The starting design is an antibody Fv modelled against a bacterial 8-oxo-dGTP diphosphatase.

Target sequence: MGLVTAALIEEEQRILIAQRGRSKRFGRQWEFPGGKIMQGETPEACLRREIEEELNLKVRVEELFCTVHHQYPDFFIELMAFWCTIVGGSLELEEHEQVQWVTVPEMKKYDFVEADLDIIAALSNNWHKTKD

Starting design: VH: EVQLQESGTELVKPGASVKISCKASGYTFNHFVMHWVKQRPEQGLEWIGYILPVLEITKYNEKFKVKATLTADQSSSTAYMQLNSLTSEDSAVYFCKRNVSFVGAFDYWGQGTTLTVSS VL: DIELTQSPSSLSASLGGKVTITCKASQDISNDVGWYQHKPGKGPRLLIHYSSKLLPGIPSRFRGSGSGRDYSFSISNLEGGDIATYYCLQYYNNYTFGGGTKLEIK

Backbone model:
């Protein structure tokens, strides 16, 4: 079983999305930043670590928004998406090509990693929060 | 039970357009990616692209970006593929396919739409 | 952009025999390979995913292996019901099918 986290970092009804580095798997596709949970690490601690490593931002991890399951015959991957608030740091891109602050409807303009489309679908059901 | 019902056989003339449908049932249509695949006897299978219906988020195989347009009607739970400027090379069987997951334990395919382009 | 070269394009073999099909990717695809069986008049059926993992209900006489760029699929104890065209599929980045292998028996 693979446990993965994603951060939904929101400011003024826009959510931060990040473009993957061109030499990485899914290069130049867009994602919600996050990563794999390490042994002995809570999902919240994982997100704080990954966001600081990737973006040089300190975040407060808020409530769990959704959990997305990708089921395989022998195992499954669980992707946990949390709302996050920036509480410190200054944005520096360590691995990503660029970032954008977007509303949920605007996300269709971006070539997302297919796995993250499930998070977008969940956001669309509750996206009144991101309307202007 | 997930079911994907396609529009069946289409006979069209060169230069025309056609819109192939895929009606879904047995699941929440808006929330799952729908793929389209082209099958020709001598060229095999080709991935055309996908659509996420809830926002009409699409991605296309570069080969098909001009040829195909994917849309979805959430109210009827139906995905559509429009093929333009038809030639004999577009004669094929076209499948819609839902992933249960990215590598899904279950693989749901429509029955296929046979498109024949003849002069 | 990832190409799959599938070999051979056709095979003829005897009942009870064994066949092997290969699939070579233009880059490392980290075992993100599936193997499909396609019979006329039906949609393709996924047999193996992640290079070697059988789907539920698929007999163990179907086997997959490989890593990196080089992948293999074999069918042992061939049965008449195995007459089909077989495809590899990569799903590492986008989706690419191999050219297919038509299997005939006898």
């Amino acid at each position: 079983m693979g446990l993965v986290t994603a951060a939904l970092i929101e400011e003024e009804q826009r959510i931060l999305i990040a473009q993957r580095g061109r030499s990485k798997r899914f290069g130049r596709q867009w994602e919600f930043p996050g990563g794999k949970i390490m042994q002995g690490e809570t999902p919240e601690a994982c997100l704080r670590r990954e966001i600081e490593e990737e973006l040089n931002l300190k975040v407060r991890v808020e409530e769990l928004f959704c959990t997305v399951h990708h089921q395989y015959p022998d195992f499954f991957i669980e992707l946990m998406a949390f709302w996050c608030t920036i509480v410190g740091g200054s944005l520096e891109l360590e691995e990503h090509e660029q970032v954008q602050w977007v509303t949920v409807p605007e996300m269709k303009k971006y070539d997302f990693v297919e796995a993250d489309l499930d998070i977008i679908a969940a956001l669309s059901n509750n996206w009144h929060k991101t309307k202007d | 039970e997930v079911q994907l019902q396609e529009s069946g056989t289409e006979l069209v003339k060169p230069g025309a357009s056609v819109k192939i449908s895929c009606k879904a049932s047995g699941y929440t249509f808006n929330h799952f990616v729908m793929h389209w695949v082209k099958q020709r006897p001598e060229q095999g299978l080709e991935w055309i692209g996908y659509i996420l219906p809830v926002l009409e988020i699409t991605k296309y195989n570069e080969k098909f970006k001009v040829k195909a347009t994917l849309t979805a009607d959430q109210s009827s739970s139906t995905a559509y593929m429009q093929l333009n400027s038809l030639t004999s090379e577009d004669s094929a069987v076209y499948f819609c396919k839902r992933n249960v997951s990215f590598v899904g334990a279950f693989d749901y395919w429509g029955q296929g739409t046979t498109l024949t382009v003849s002069s | 952009d990832i190409e799959l070269t599938q070999s051979p394009s056709s095979l003829s073999a005897s009942l009870g025999g064994k066949v092997t099909i290969t699939c070579k990717a233009s880059q490392d695809i980290s075992n993100d390979v599936g193997w499909y069986q396609h019979k006329p008049g039906k949609g393709p059926r996924l047999l193996i995913h992640y290079s070697s993992k059988l789907l539920p209900g698929i007999p163990s006489r179907f086997r997959g292996s490989g890593s990196g760029r080089d992948y293999s699929f074999s069918i042992s104890n061939l049965e008449g019901g195995d007459i089909a065209t077989y495809y590899c599929l990569q799903y590492y980045n986008n989706y690419t099918f191999g050219g297919g292998t038509k299997l005939e028996i006898k």

All structures and binding outcomes here are computed predictions, unsupported by experiment. Binder residues carry the prefix H: (heavy) or L: (light), target residues carry none, and numbering is sequential along each chain.

CDR-H1 and CDR-H2 cover a helical patch around Leu117, Ile120 and Ala121. Nearby, H:His35 and L:Tyr95 hydrogen-bond to Glu114, and H:Lys59 forms a salt bridge with Asp111. CDR-H3 rests against His70 and Tyr72, while L:Asp32 and L:Lys53 pair with the opposite charges of Arg25 and Asp74.

Step 1 combines H:V54P and H:F102M. Benchmarked against the starting design, the variant ranks higher for predicted binding and becomes the running best. H:Pro54 keeps Ala121 but leaves Ser124, and its CDR-H2 neighbours H:Leu52 and H:Leu55 gain Ile120 and Pro105, respectively. In CDR-H3, H:Met102 keeps Ala115 but leaves His70. Broader nonpolar packing may explain the gain, though neither change is isolated.

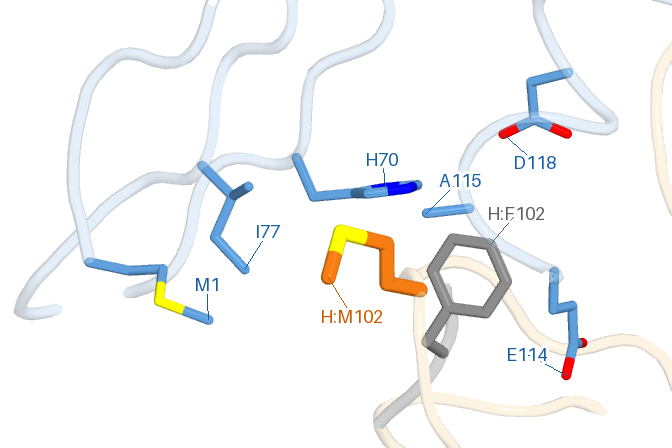
H:F102M is shown near His70, Glu114 and Ala115, with the old side chain gray, the new one orange and target residues blue. In every panel, a dashed line is a polar contact in that particular model; the text counts only contacts that most of the models share.

Step 2 tests L:Y92I in CDR-L3. Should it be adopted, the target is expected to be held far more weakly. The tyrosine lies against Arg25 and hydrogen-bonds to it through the backbone, whereas the isoleucine cannot be placed reliably. A flat ring probably suits the arginine better than a branched side chain does.

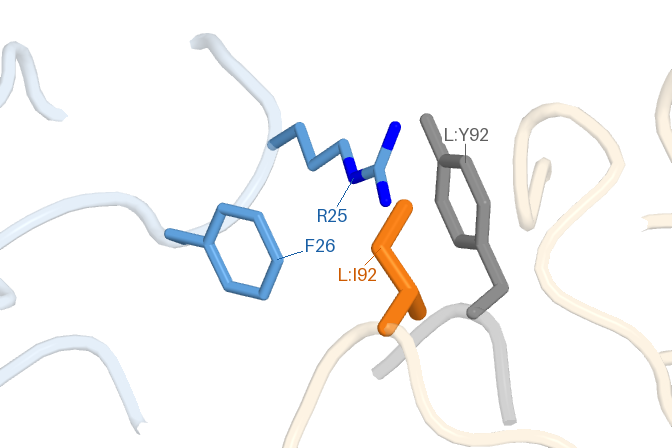
L:Y92I is shown beside Arg25 and Phe26.

Step 3 introduces L:D32Y, L:Y91G and L:Y92W. Together they likely make a tighter binder than the running best, as modelled, and are carried forward. In CDR-L1, L:Tyr32 trades the Arg25 salt bridge for packing against Arg25, Asp74 and Phe75. L:Gly91 replaces a glancing contact with a backbone hydrogen bond to Arg25, and L:Trp92 spans Lys24 and Arg25 while bonding backbone to backbone with Phe26. The pose shifts, adding hydrogen bonds from H:Asn99 to Glu114 and from L:Asn93 to Gln29. Wider aromatic coverage plausibly helps, but the credit belongs to the set.

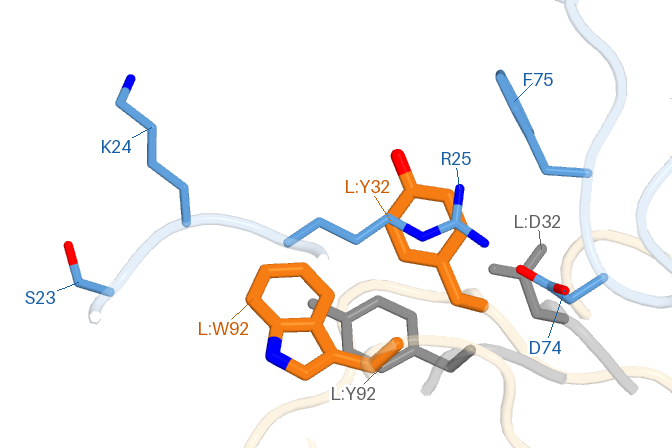
L:Y92W and L:D32Y are shown with Lys24, Arg25, Asp74 and Phe75.

Step 4 makes H:V100G in CDR-H3. Compared with the running best, this variant ranks higher for predicted binding and is kept. The valine's packing against Gln71 gives way to a hydrogen bond between the two backbones, and L:His49 also gains a bond to Gln71. Removing the side chain appears to let the loop approach the target strand.

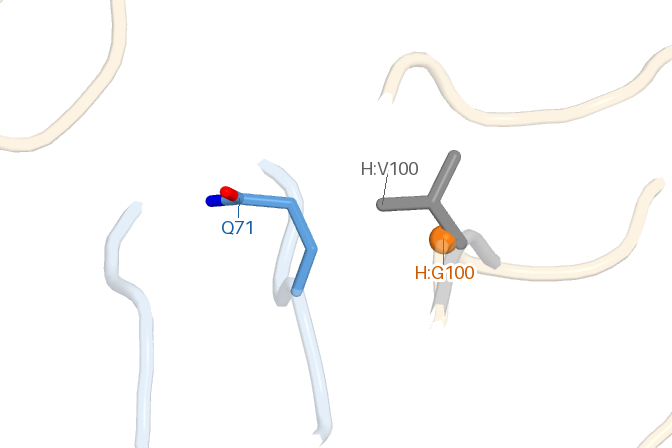
H:V100G is shown next to Gln71.

Step 5 tries H:L55D in CDR-H2. With this change, the predicted hold on the target is far weaker. The leucine touches Val104 and Pro105, while the aspartate hydrogen-bonds to Ser124 instead. That bond probably cannot repay the cost of placing a charge beside a nonpolar surface.

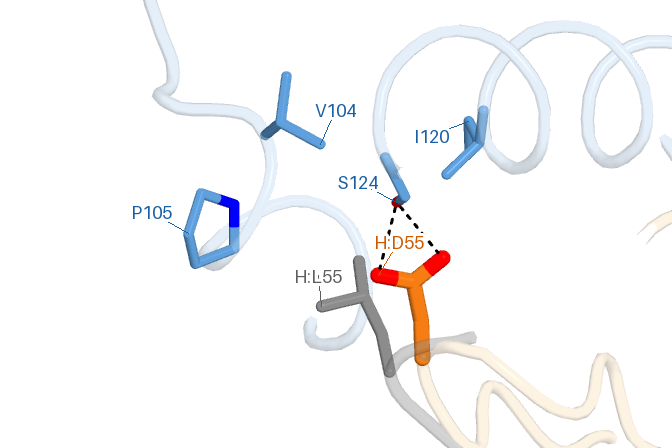
H:L55D is shown among Val104, Pro105, Ile120 and Ser124.

Step 6 applies H:G100I, which in the model likely makes the binder looser than the running best. Isoleucine restores side-chain contact with Gln71, but the backbone bonds to that residue from H:Gly100 and H:Gly104 disappear. Valine and isoleucine both trail glycine, suggesting that bulk here holds the backbones apart.

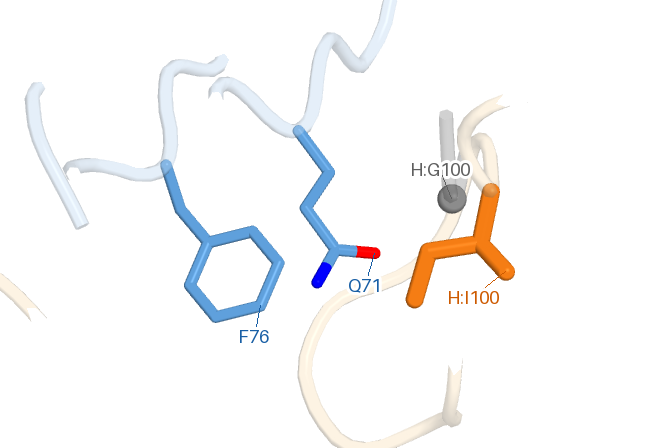
H:G100I is shown with Gln71 and Phe76.

Step 7 groups H:I57L, L:Y32I and L:Y95I. Set against the running best, the variant ranks lower for computed binding. H:Leu57 retains Lys108, Leu117 and Ile120. L:Ile32 gives up Arg25 and Phe75 while reaching Pro73, and L:Ile95 loses both the Pro73 contact and the Glu114 hydrogen bond. New contacts form with Gln71, but the missing tyrosines seem to outweigh them.

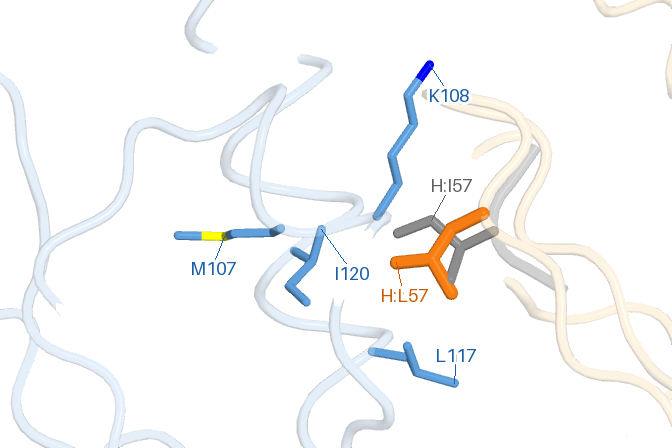
H:I57L is shown near Lys108, Leu117 and Ile120.

Step 8 pairs H:L52T with H:S101D. Were they adopted, the target would be held far more weakly, according to the prediction. The smaller, polar H:Thr52 only grazes Leu117, where leucine covers Leu117, Ile120 and Ala121. H:Asp101 stays peripheral, like the serine, and H:Gly104 loses its bond to Gln71. Lost helix packing is a plausible cause, although the added charge may contribute.

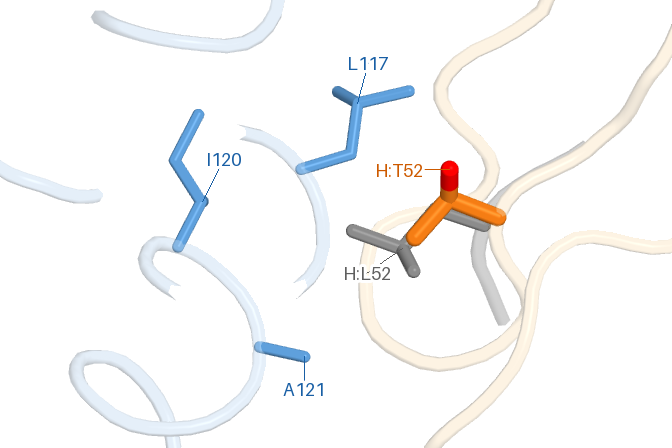
H:L52T is shown facing Leu117, Ile120 and Ala121.

Step 9 brings in H:G104L, L:N31K and L:G91H. These are predicted to make a far looser binder than the running best. L:His91 preserves the backbone bond to Arg25, but neither H:Leu104 nor L:Lys31 finds a lasting partner. The bonds from H:Gly100 and H:Gly104 to Gln71 vanish, and H:Val103 leaves Phe76, which suggests that the leucine disturbs CDR-H3.

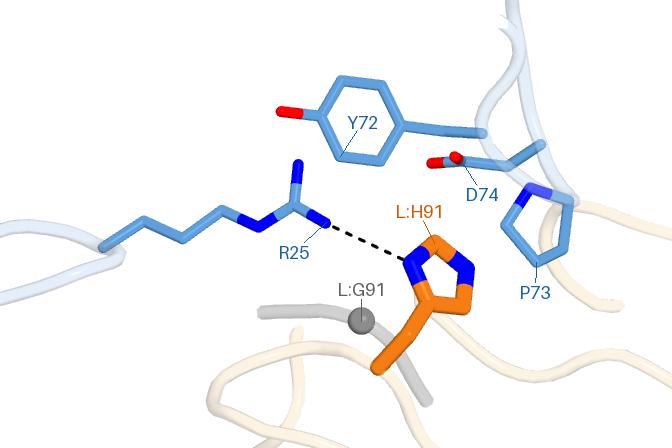
L:G91H is shown with Arg25, Tyr72, Pro73 and Asp74.

Step 10 combines H:H31P, H:I57R and H:S101M. Benchmarked against the running best, the variant ranks far lower for predicted binding. H:Arg57 gains a salt bridge to Asp111 and a bond to the Tyr110 backbone, but abandons Leu117 and Ile120. H:Leu52 also loses Ala121, while H:Pro31 and H:Met101 remain as marginal as their predecessors. The polar gains may be a poor exchange for hydrophobic coverage, though the arginine is not tested alone.

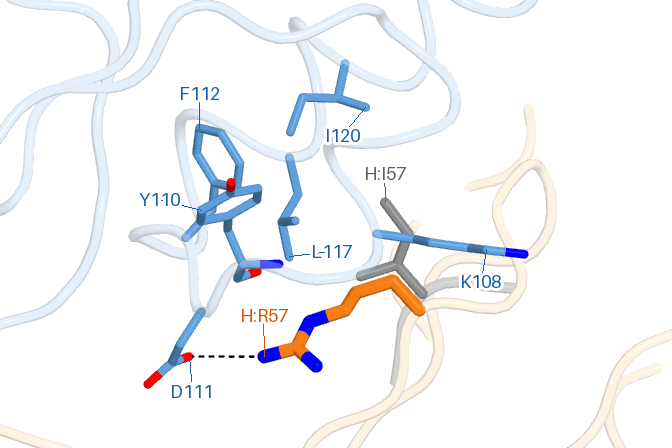
H:I57R is shown among Lys108, Tyr110, Asp111, Leu117 and Ile120.

Step 11 introduces H:H31N, H:P54I and L:G34A. With these adopted, the target is expected to be held more tightly, and the variant becomes the running best. In CDR-H1, H:Asn31 turns a faint contact into a hydrogen bond with Asn125. H:Ile54 reaches Ser124 as well as Ala121, and the methyl of L:Ala34 settles against Pro73 and Asp74, which glycine only skims. These closer fits appear to outweigh H:Leu52 losing Ile120 and H:Leu55 losing Val104 and Pro105.

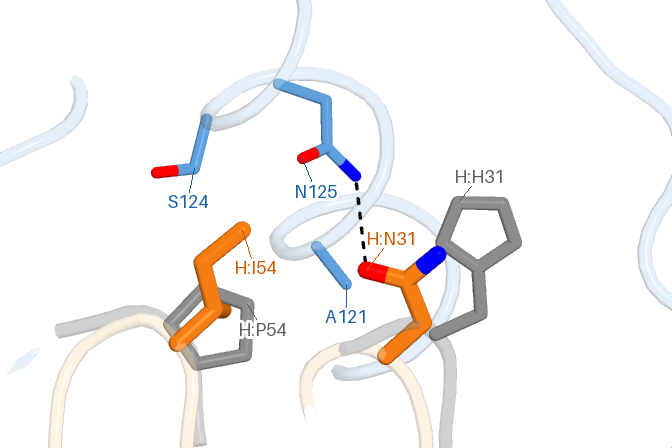
H:P54I and H:H31N are shown beside Ala121, Ser124 and Asn125.

Step 12 tests H:I54L, H:N99K and L:A34N. In the model, they likely make the binder far looser than the running best. H:Leu54 keeps the same partners. H:Lys99 retains His70 but loses the Glu114 bond despite its complementary charge, and L:Asn34 merely brushes Pro73. The CDR-H3 backbone bonds to Gln71 also go, perhaps because the larger lysine and asparagine crowd this region.

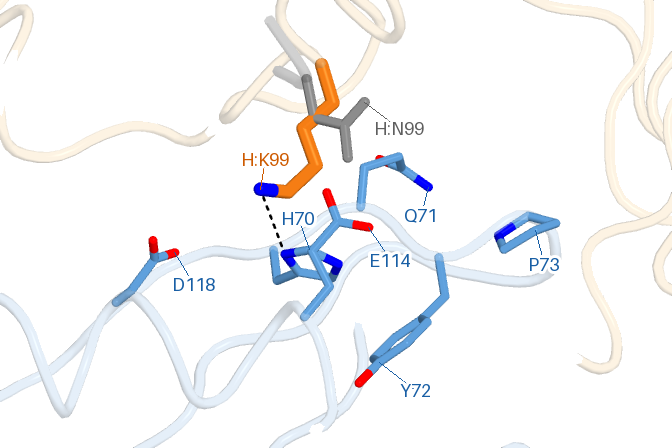
H:N99K is shown with His70, Gln71 and Glu114.

Step 13 makes L:Y32M. Relative to the running best, the variant ranks lower for predicted binding. Methionine meets the same Arg25, Asp74 and Phe75, so its own contacts do not explain the drop. Elsewhere, L:Gly91 loses a bond to Asp74 and H:Asn99 loses packing against His70, hinting that the rigid ring supports the surrounding fit.

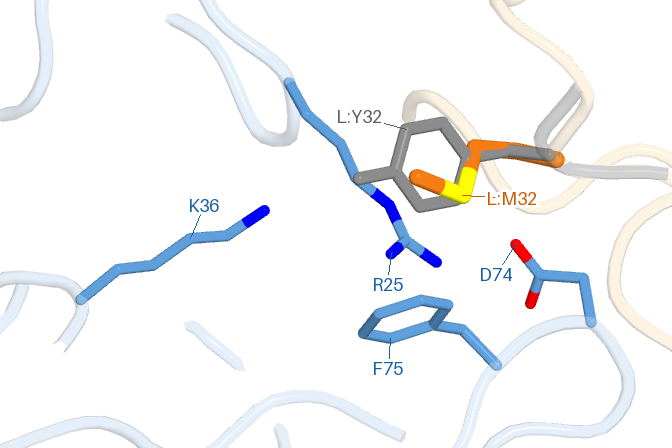
L:Y32M is shown near Arg25, Asp74 and Phe75.

Step 14 groups H:S101G, H:G104D and L:L89Q. Should they be adopted, the target is predicted to be held far more weakly. H:Gly101 remains at the margin, H:Asp104 forfeits the backbone bond to Gln71, and L:Gln89 loses the leucine's contact with Pro73. H:Val103 leaves Phe76 as in step 9, consistent with a need for H:Gly104, although both of its replacements come with other changes.

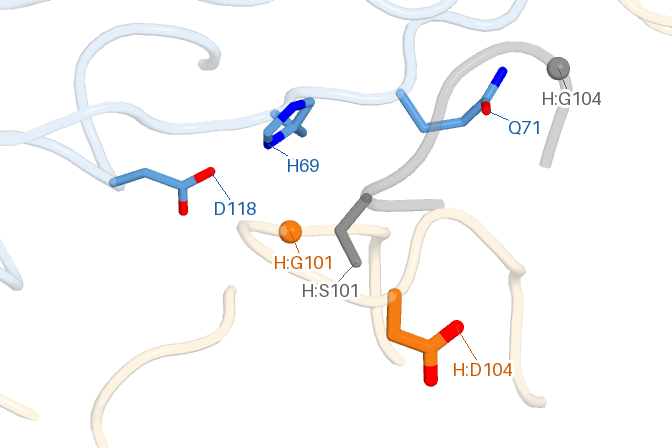
H:S101G and H:G104D are shown with His69, Gln71 and Asp118.

The best design overall emerges from step 11. It carries H:H31N, H:V54I, H:V100G, H:F102M, L:D32Y, L:G34A, L:Y91G and L:Y92W, ranks far above the start for predicted binding, and has a confidently modelled interface.

Final design: VH: EVQLQESGTELVKPGASVKISCKASGYTFNNFVMHWVKQRPEQGLEWIGYILPILEITKYNEKFKVKATLTADQSSSTAYMQLNSLTSEDSAVYFCKRNGSMVGAFDYWGQGTTLTVSS VL: DIELTQSPSSLSASLGGKVTITCKASQDISNYVAWYQHKPGKGPRLLIHYSSKLLPGIPSRFRGSGSGRDYSFSISNLEGGDIATYYCLQGWNNYTFGGGTKLEIK

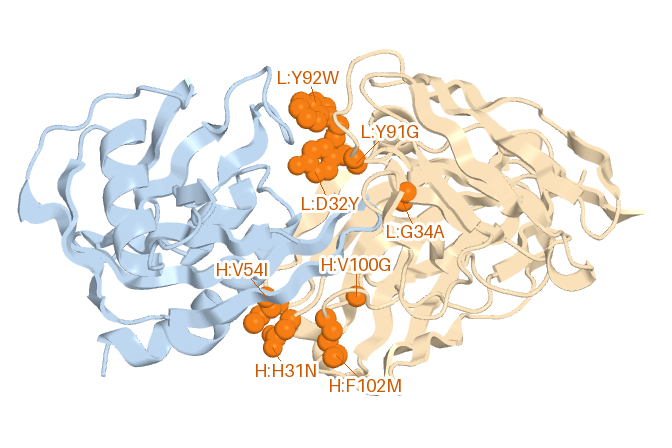
The final complex is shown with the target pale blue, the binder pale orange and side chains that differ from the start as orange spheres.

Against this target, the predictions favor nonpolar side chains over the Leu117 to Ala121 helix, supplied by H:Val33, H:Tyr50, H:Leu52, H:Ile54 and H:Ile57. Polar partners border that patch: H:Asn31 for Asn125, H:Lys59 for Asp111, and H:His35, H:Asn99 and L:Tyr95 for Glu114. Gln71 is best met by backbone, through H:Gly100 and probably H:Gly104. Pro73 suits a largely nonpolar pocket made of the small L:Ala34 with L:Tyr36, L:Leu46, L:Leu89 and L:Tyr95, while Arg25 suits the aromatic L:Tyr32 and L:Trp92.

Single changes argue against branched bulk in place of H:Gly100, a negative charge in place of H:Leu55, and aliphatic replacements for L:Tyr32 or L:Trp92. Grouped changes argue, less directly, against polar replacements for H:Leu52, H:Ile57, L:Ala34 or L:Leu89. Overall, the predictions favor close packing and backbone hydrogen bonds over added charge.